Client: How does an antibody grip a patch of helix and loop where acidic and basic side chains sit right beside hydrophobic ones? That is the problem posed by this site on an acyl-CoA thioester hydrolase from Crossiella.

The target is: MPVYITQVRPRWADMDVFHHVNHAAVVTLLEEARAGLLFVQAARLGFAELSNGLVLSRLEVDYKGQLRYTGGEVYAEVSIENLRHASFVVRHTLHTGANAEDPVAVTARTTLVPFDVSAQRPRRLSGAEREFLAGYQVGESVG

The starting Fv is: VH: QITLKESGPTLVKPTQTLTLTCTVSGFSLTSYGVHWIRQPPGKALEWLGVIYMDGQTRYNAAFMSRLTITKDNSKNQVVLTMNNMDPVDTATYYCARLGSDGVGFLYWGQGTLVTVSS VL: DIQMTQSPSSLSASVGDRVTITCKASQDIEDELAWYQQKPGKAPKLLIYDATSRFTGVPDRFSGSGYGTDFTFTISSLQPEDIATYFCQQDDPRPLTFGQGTKLEIK

The two are predicted to dock like this:
């Protein structure tokens, strides 16, 4: 399964009064998870081009369980769906704890559009960017 | 100048393992994936698989049980290994790379004909 | 797997004729389709990408159209050097698949 595995850390300030990670703070953790793939992993391979700008056009989040603050990290998976020349979908899974065996707490999908900041308009993915993202694409496209 | 070149045996006996090497120039294997595509004589092209810049592979399910693609980034080489060759595997084998704008397979090797026969 | 069905399988036309080749995808592929020219003994040459975009240096007589499942490749005025086999290819998802080809001959 071509997934990017990472860890994200809830913060004490992210808790609500019920000792669960606030639903809005979950969105920040999702961003941290996908930034690990799109910026950090890409930079390690010499691709800084994705950091030139990505616009989020759609966010869908399914809260399946509760995230709690434990002072530790939570296990996350990130993959790519529906890869097009000028857009792609990032699929996220956050678990309740640091291990892959911990129950899934959150699933999410974000639609991202590459953006040319200097031209102030959407741009197409380069061949290198498409090949990089394709390495993490799950087998099913949304059509 | 971007180039790809296939090398390896042109004759293989049934049941033997085929090993082909794609040597690339003008780009880094850490920046682009390299695909293997074959064409049986007089037939359509068949996509075999790819090795991406980070070393992940994807294979056509029809060949997955006997196909392995590996690479050595420092040698600019991508290696195709296909086990248990059969006469139906006789084809011209190409390595190819996508264009820099994601515009399809812009760069192809010259191809190498591999004949599988007794 | 997405099946690409090309028609016709062969075609004979005169210099100056308009030539049209079609390609149908078994599923919606939006504009993720390329057209290639292949001459005997040679690797394919990219002509059209993203269904409608002509690659740099490709003569204006070559064009593509379509979206979704039905795609058309056109040579507006056939030239002698256009004798070749033409293929469509869907660009994603994996496995990448090709049409069976159209062999074009000059009368």
């Amino acid at each position: 399964m071509p997934v990017y595995i990472t860890q994200v850390r809830p913060r004490w300030a992210d808790m609500d009064v019920f000792h669960h990670v606030n639903h809005a703070a979950v969105v920040t953790l999702l961003e941290e998870a996908r930034a690990g793939l799109l910026f950090v992993q890409a930079a390690r391979l010499g691709f800084a081009e994705l950091s030139n700008g990505l616009v989020l056009s759609r966010l869908e989040v399914d809260y399946k369980g509760q995230l709690r603050y434990t002072g530790g990290e939570v296990y996350a998976e990130v993959s790519i769906e529906n890869l097009r020349h000028a857009s792609f979908v990032v699929r996220h899974t956050l678990h309740t704890g640091a291990n892959a065996e911990d129950p899934v707490a959150v699933t999410a999908r974000t639609t991202l559009v590459p953006f040319d900041v200097s031209a102030q308009r959407p741009r197409r993915l380069s061949g290198a960017e498409r090949e990089f993202l394709a390495g993490y694409q799950v087998g099913e496209s949304v059509g | 100048q971007i180039t790809l070149k296939e090398s390896g045996p042109t004759l293989v006996k049934p049941t033997q393992t085929l090993t082909l090497t794609c040597t690339v120039s003008g780009f880094s294997l850490t920046s682009y994936g390299v695909h293997w595509i074959r064409q049986p004589p007089g037939k359509a092209l068949e996509w075999l698989g790819v090795i991406y810049m980070d070393g992940q592979t994807r294979y056509n399910a029809a060949f997955m049980s006997r196909l392995t693609i590996t690479k050595d980034n420092s040698k600019n080489q991508v290696v195709l290994t296909m086990n248990n060759m059969d006469p139906v595997d006789t084809a011209t084998y190409y390595c190819a790379r996508l264009g820099s704008d994601g515009v399809g397979f812009l760069y192809w090797g010259q191809g190498t004909l591999v004949t599988v026969s007794s | 797997d997405i099946q690409m069905t090309q028609s016709p399988s062969s075609l004979s036309a005169s210099v100056g004729d308009r030539v049209t080749i079609t390609c149908k995808a078994s599923q919606d592929i939006e504009d993720e389709l390329a057209w290639y020219q292949q001459k005997p003994g040679k690797a394919p040459k990219l002509l059209i990408y993203d269904a409608t975009s002509r690659f740099t240096g490709v003569p204006d007589r070559f064009s593509g159209s379509g979206y979704g499942t039905d795609f058309t490749f056109t040579i507006s005025s056939l030239q002698p050097e256009d004798i070749a086999t033409y293929f469509c290819q869907q660009d994603d998802p994996r496995p990448l698949t090709f049409g069976q080809g159209t062999k074009l001959e000059i009368k």

Consultant: It has to cover the greasy surface without burying charges that lack partners. Every structure and change in binding I describe is computed, not measured. Numbering runs sequentially along each chain, binder residues are marked VH or VL, and each candidate is compared with the parent, the best design so far.

Client: Suppose VH S100Y is introduced. What happens to binding?

Consultant: It is predicted to weaken. VH Ser100, in CDR-H3, makes a backbone-to-backbone hydrogen bond with target Gly127. The tyrosine variant has no reliable pose, but I infer that so close an approach leaves little room for a ring.

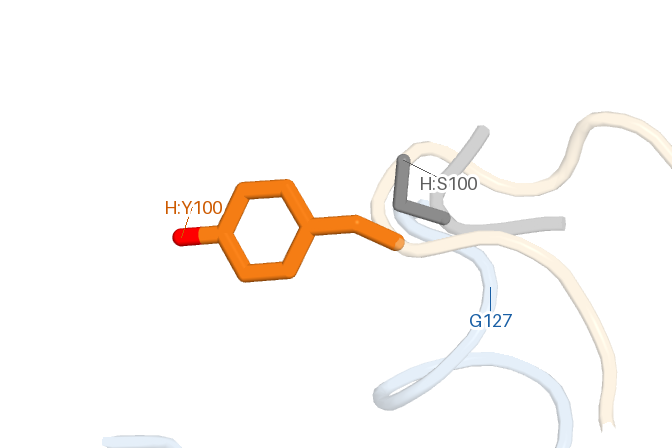
VH S100Y is shown by target Gly127, with the old side chain gray, the new one orange and the target blue. In every panel, a dashed line is a polar contact in that particular model; only those that persist from model to model count as bonds in the text.

Client: If we introduce VH V50K, should we expect improvement?

Consultant: No, expect a decline. VH Val50, in CDR-H2, only grazes target Glu131. Lysine might seem a natural partner for that acid, but no dependable structure supports the pairing. Burying its charge may cost too much.

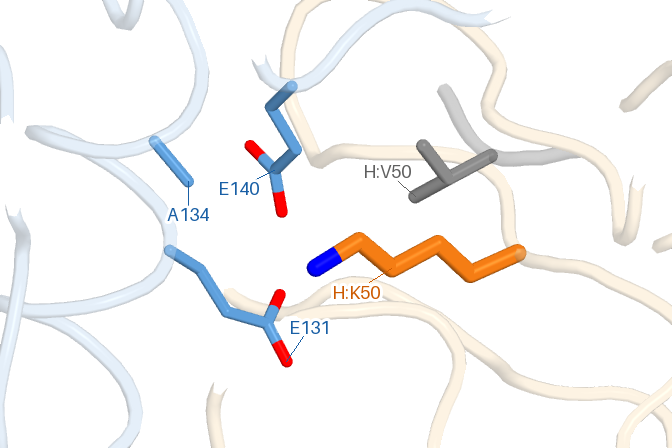
VH V50K is shown with target Glu131, Ala134 and Glu140.

Client: Is VH Y52L a stronger or weaker binder than the parent?

Consultant: Weaker, by prediction. VH Tyr52, in CDR-H2, lies against target Glu131, Ala134 and Gly135. Leucine's placement is uncertain, but a branched side chain probably covers this shallow stretch of helix less well than a flat ring.

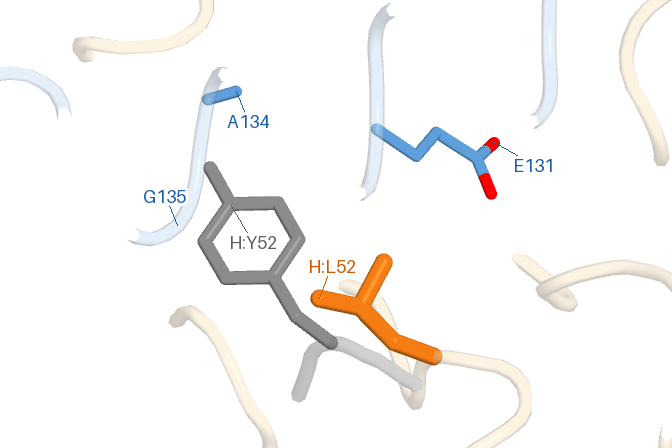
VH Y52L is shown with target Glu131, Ala134 and Gly135.

Client: Suppose the edit is VH Y52R instead. What happens?

Consultant: Binding is again expected to weaken. Arginine offers length and a charge that complements target Glu131, yet the candidate cannot be placed with confidence. Together, the two replacements suggest that the tyrosine's aromatic packing matters.

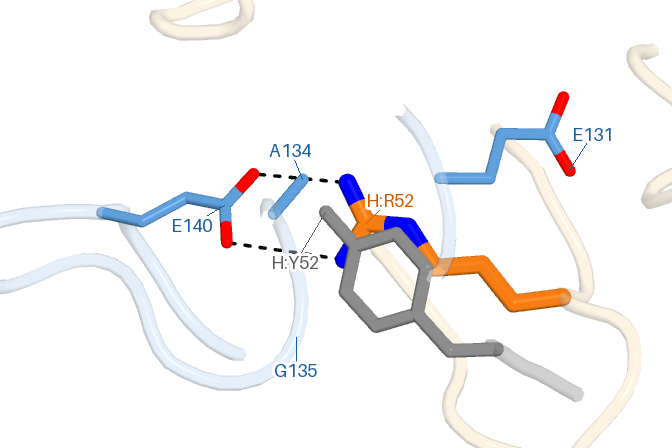
VH Y52R is shown with target Glu131, Ala134, Gly135 and Glu140.

Client: Should we expect VH G33H to improve the binder?

Consultant: No, a decline is predicted. VH Gly33, in CDR-H1, hydrogen-bonds through its backbone to target Glu131. Histidine's contacts are unresolved, though adding a ring where there is no side chain could crowd that bond.

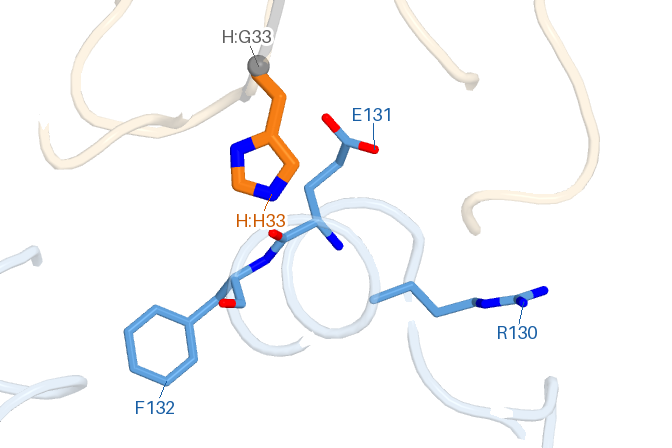
VH G33H is laid onto the parent's pose beside target Arg130, Glu131 and Phe132.

Client: Is VH G102K stronger or weaker than the parent?

Consultant: It is modelled as weaker. VH Gly102, in CDR-H3, brushes target Ser126, Gly127 and Arg130. Without a trustworthy pose, I can only suggest that lysine brings bulk and positive charge too near that arginine.

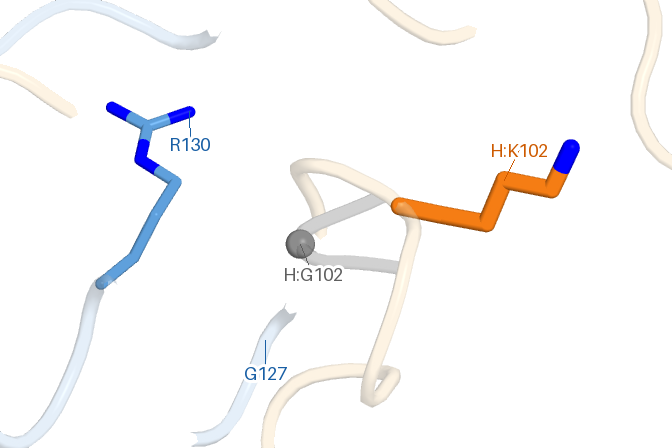
VH G102K is laid onto the parent's pose beside target Gly127 and Arg130.

Client: Suppose we make VH D54I. How does binding respond?

Consultant: The prediction is that it weakens. VH Asp54, in CDR-H2, rests against target Leu45 and hydrogen-bonds to target Tyr136. Where isoleucine sits is unclear. It could suit the leucine but cannot make that hydrogen bond, which may explain the decline.

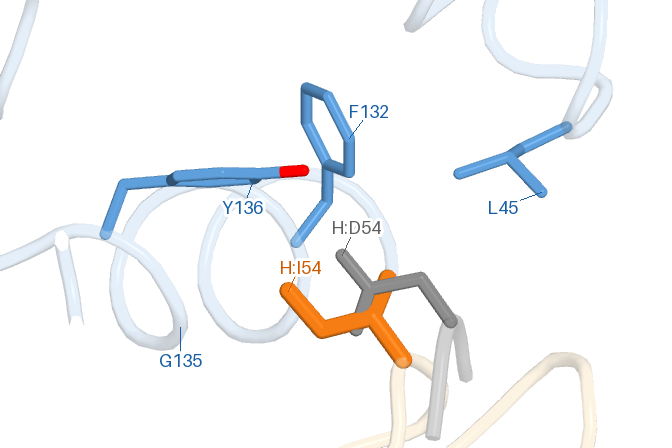
VH D54I is shown with target Leu45, Phe132, Gly135 and Tyr136.

Client: If we introduce VL D31Q, should the binder improve?

Consultant: No, expect it to lose ground. VL Asp31, in CDR-L1, hydrogen-bonds to target His85. Glutamine can hydrogen-bond too, but gives no settled pose. A short acid plausibly suits this basic region better than a longer, neutral amide.

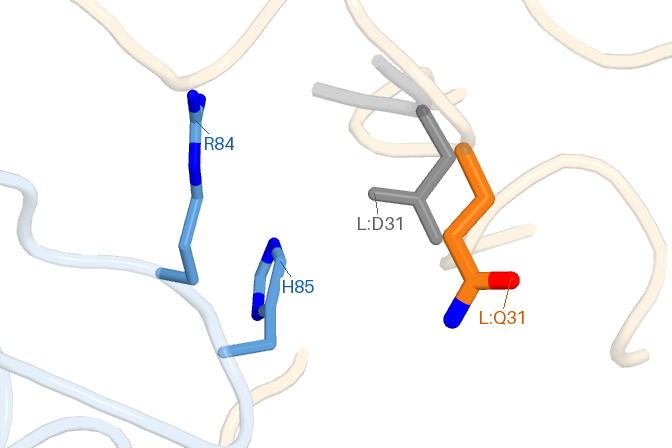
VL D31Q is shown with target Arg84 and His85.

Client: Is VL P95Q a stronger or weaker binder than the parent?

Consultant: Stronger, by prediction, so it becomes the parent. Neither proline nor glutamine at this CDR-L3 position keeps a steady contact with the target, but neighboring VL Arg94 now lies against target Gln137. Removing proline's backbone constraint may let the loop settle differently.

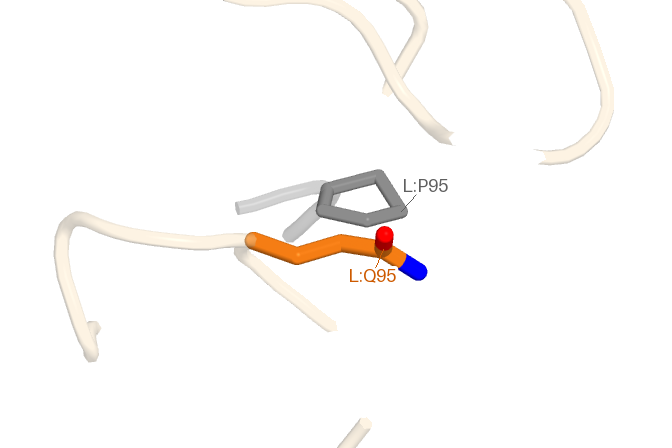
VL P95Q is shown with no target residue close enough to draw.

Client: Suppose VH M53K is added to that parent. What happens?

Consultant: Predicted binding falls sharply. VH Met53, in CDR-H2, nestles among target Phe47, Ala128, Glu131 and Phe132. The lysine variant has no reliable pose. Although similarly long and flexible, lysine would presumably put a charge into a largely hydrophobic pocket.

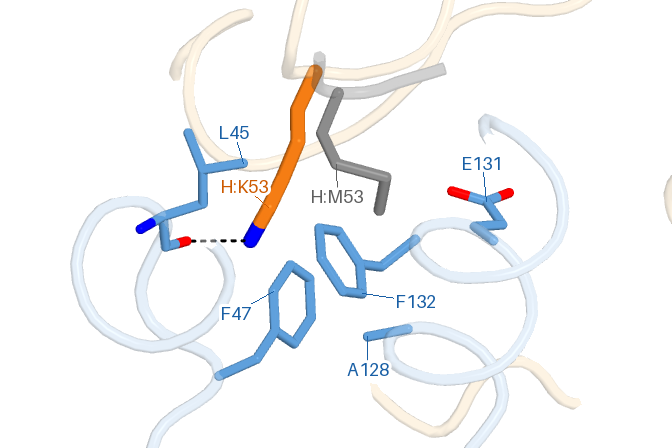
VH M53K is shown with target Leu45, Phe47, Ala128, Glu131 and Phe132.

Client: Should we expect improvement from VH R58L?

Consultant: No, expect a large decline. VH Arg58, in CDR-H2, hydrogen-bonds to the backbone of target Gln137. The new contacts are uncertain, but leucine's side chain has neither the reach nor the donor groups for that bond, which is a likely cause.

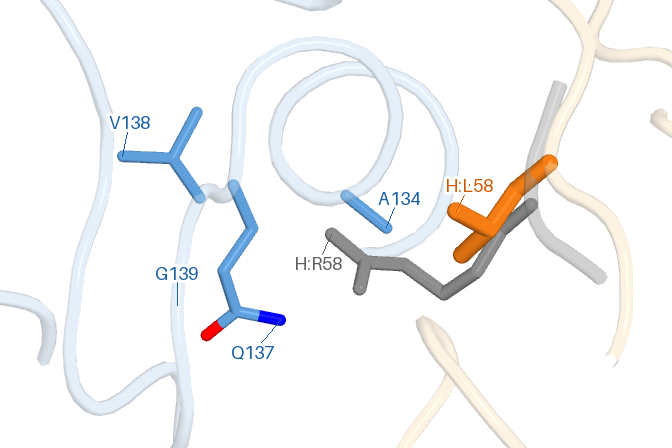
VH R58L is shown with target Ala134, Gln137, Val138 and Gly139.

Client: Does VL D91G bind more strongly or more weakly than the parent?

Consultant: More strongly, as modelled, and the edit is carried forward. VL Asp91, in CDR-L3, hydrogen-bonds to target His85 and holds target Arg130 through both a salt bridge and a backbone hydrogen bond. Glycine keeps only the backbone bond, so the contacts do not explain the gain. Perhaps it eases strain or crowding among the nearby VL acids.

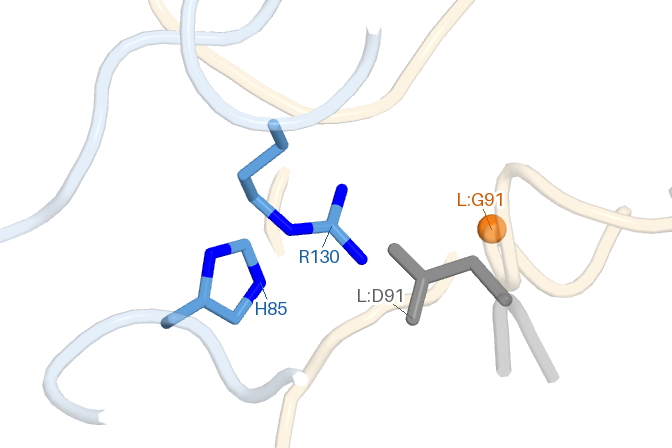
VL D91G is shown with target His85 and Arg130.

Client: Suppose VL Q95S is introduced. What does binding do?

Consultant: Little change is predicted, so the parent keeps glutamine. Serine touches target Val142, whereas VL Gln95 has no steady contact, yet this brings no clear benefit. That fits the idea that losing proline matters more than which of these two replaces it.

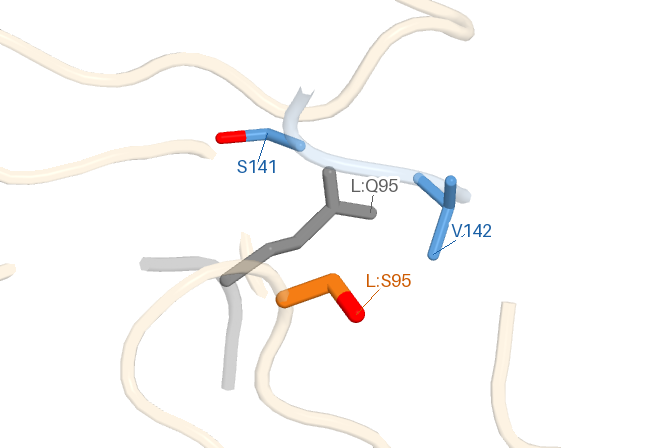
VL Q95S is shown with target Ser141 and Val142.

Client: If we introduce VH L98F, should we expect improvement?

Consultant: No, expect a decline. VH Leu98, in CDR-H3, sits against target Glu131, and so does phenylalanine. The contacts alone give no reason, though the larger, rigid ring may fit less comfortably.

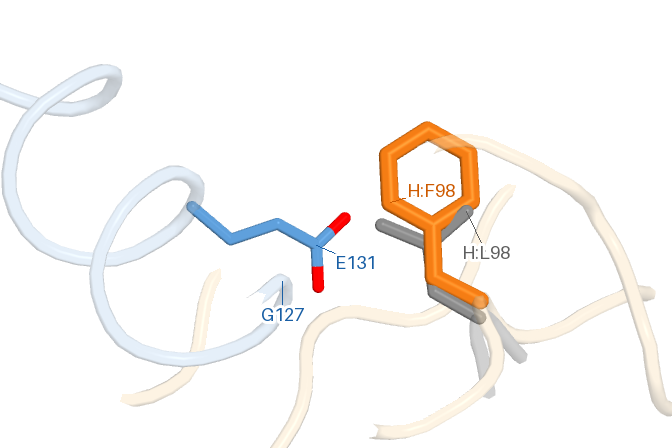
VH L98F is shown with target Gly127 and Glu131.

Client: Is VH D54E stronger or weaker than the parent?

Consultant: It is predicted to be stronger and becomes the parent. VH Asp54 by now lies against target Leu45, Phe132 and Tyr136, hydrogen-bonding to the tyrosine. Glutamate keeps all of this and adds packing and a hydrogen bond with target Gln41. Nearby, VH Gln56 gains a hydrogen bond to the backbone of target Gly135, while VH Arg58 loses one to the backbone of target Ala134. Given the isoleucine result, I infer that the carboxylate is useful here and the extra methylene improves its reach.

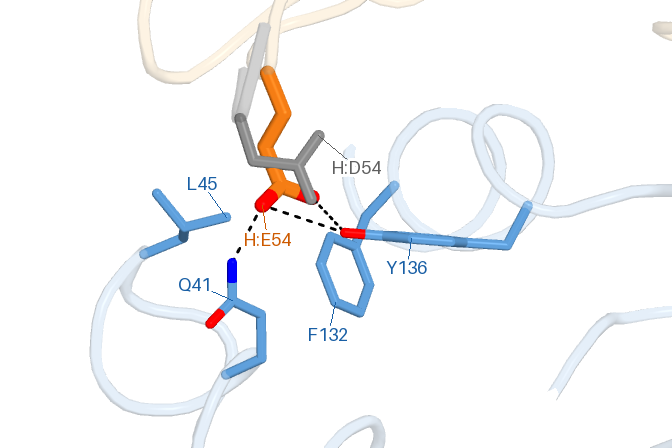
VH D54E is shown with target Gln41, Leu45, Phe132 and Tyr136.

Client: Which design is best overall?

Consultant: The one combining VH D54E with VL D91G/P95Q. It is predicted to bind far better than the starting Fv, and its interface is modelled with confidence.

Its sequence is: VH: QITLKESGPTLVKPTQTLTLTCTVSGFSLTSYGVHWIRQPPGKALEWLGVIYMEGQTRYNAAFMSRLTITKDNSKNQVVLTMNNMDPVDTATYYCARLGSDGVGFLYWGQGTLVTVSS VL: DIQMTQSPSSLSASVGDRVTITCKASQDIEDELAWYQQKPGKAPKLLIYDATSRFTGVPDRFSGSGYGTDFTFTISSLQPEDIATYFCQQGDPRQLTFGQGTKLEIK

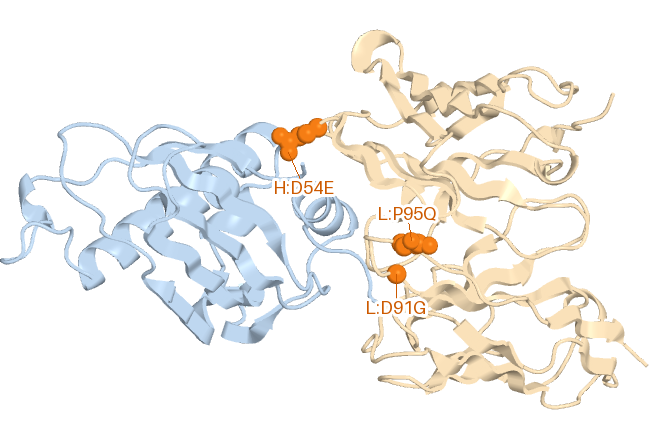
The whole complex is shown with the target pale blue, the binder pale orange and the side chains that differ from the start as orange spheres.

Client: So what does this target want from a binder?

Consultant: The predictions favor a close fit around the target helix bearing Glu131, which takes hydrogen bonds from VH His35 and the backbone of VH Gly33. Packing comes from aromatic VH Tyr52, hydrophobic VH Met53 and aliphatic VH Leu98. A long acid at VH position 54 reaches target Gln41 and Tyr136, and a long donor, VH Arg58, reaches the backbone of target Gln137.

On the VL side, they favor acids facing the basic patch: VL Asp31 and Asp50 pair with target Arg124, and VL Glu32 with target Arg130. In CDR-L3 they prefer glycine to aspartate at VL position 91, and glutamine or serine to proline at VL position 95, with VL Arg94 lying along the target's terminal loop.

They argue against added bulk at VH positions 33, 98, 100 and 102, against positive charge at VH positions 50, 52 and 53, and against trading the hydrogen-bonding side chains at VH positions 54 and 58 for purely hydrophobic ones.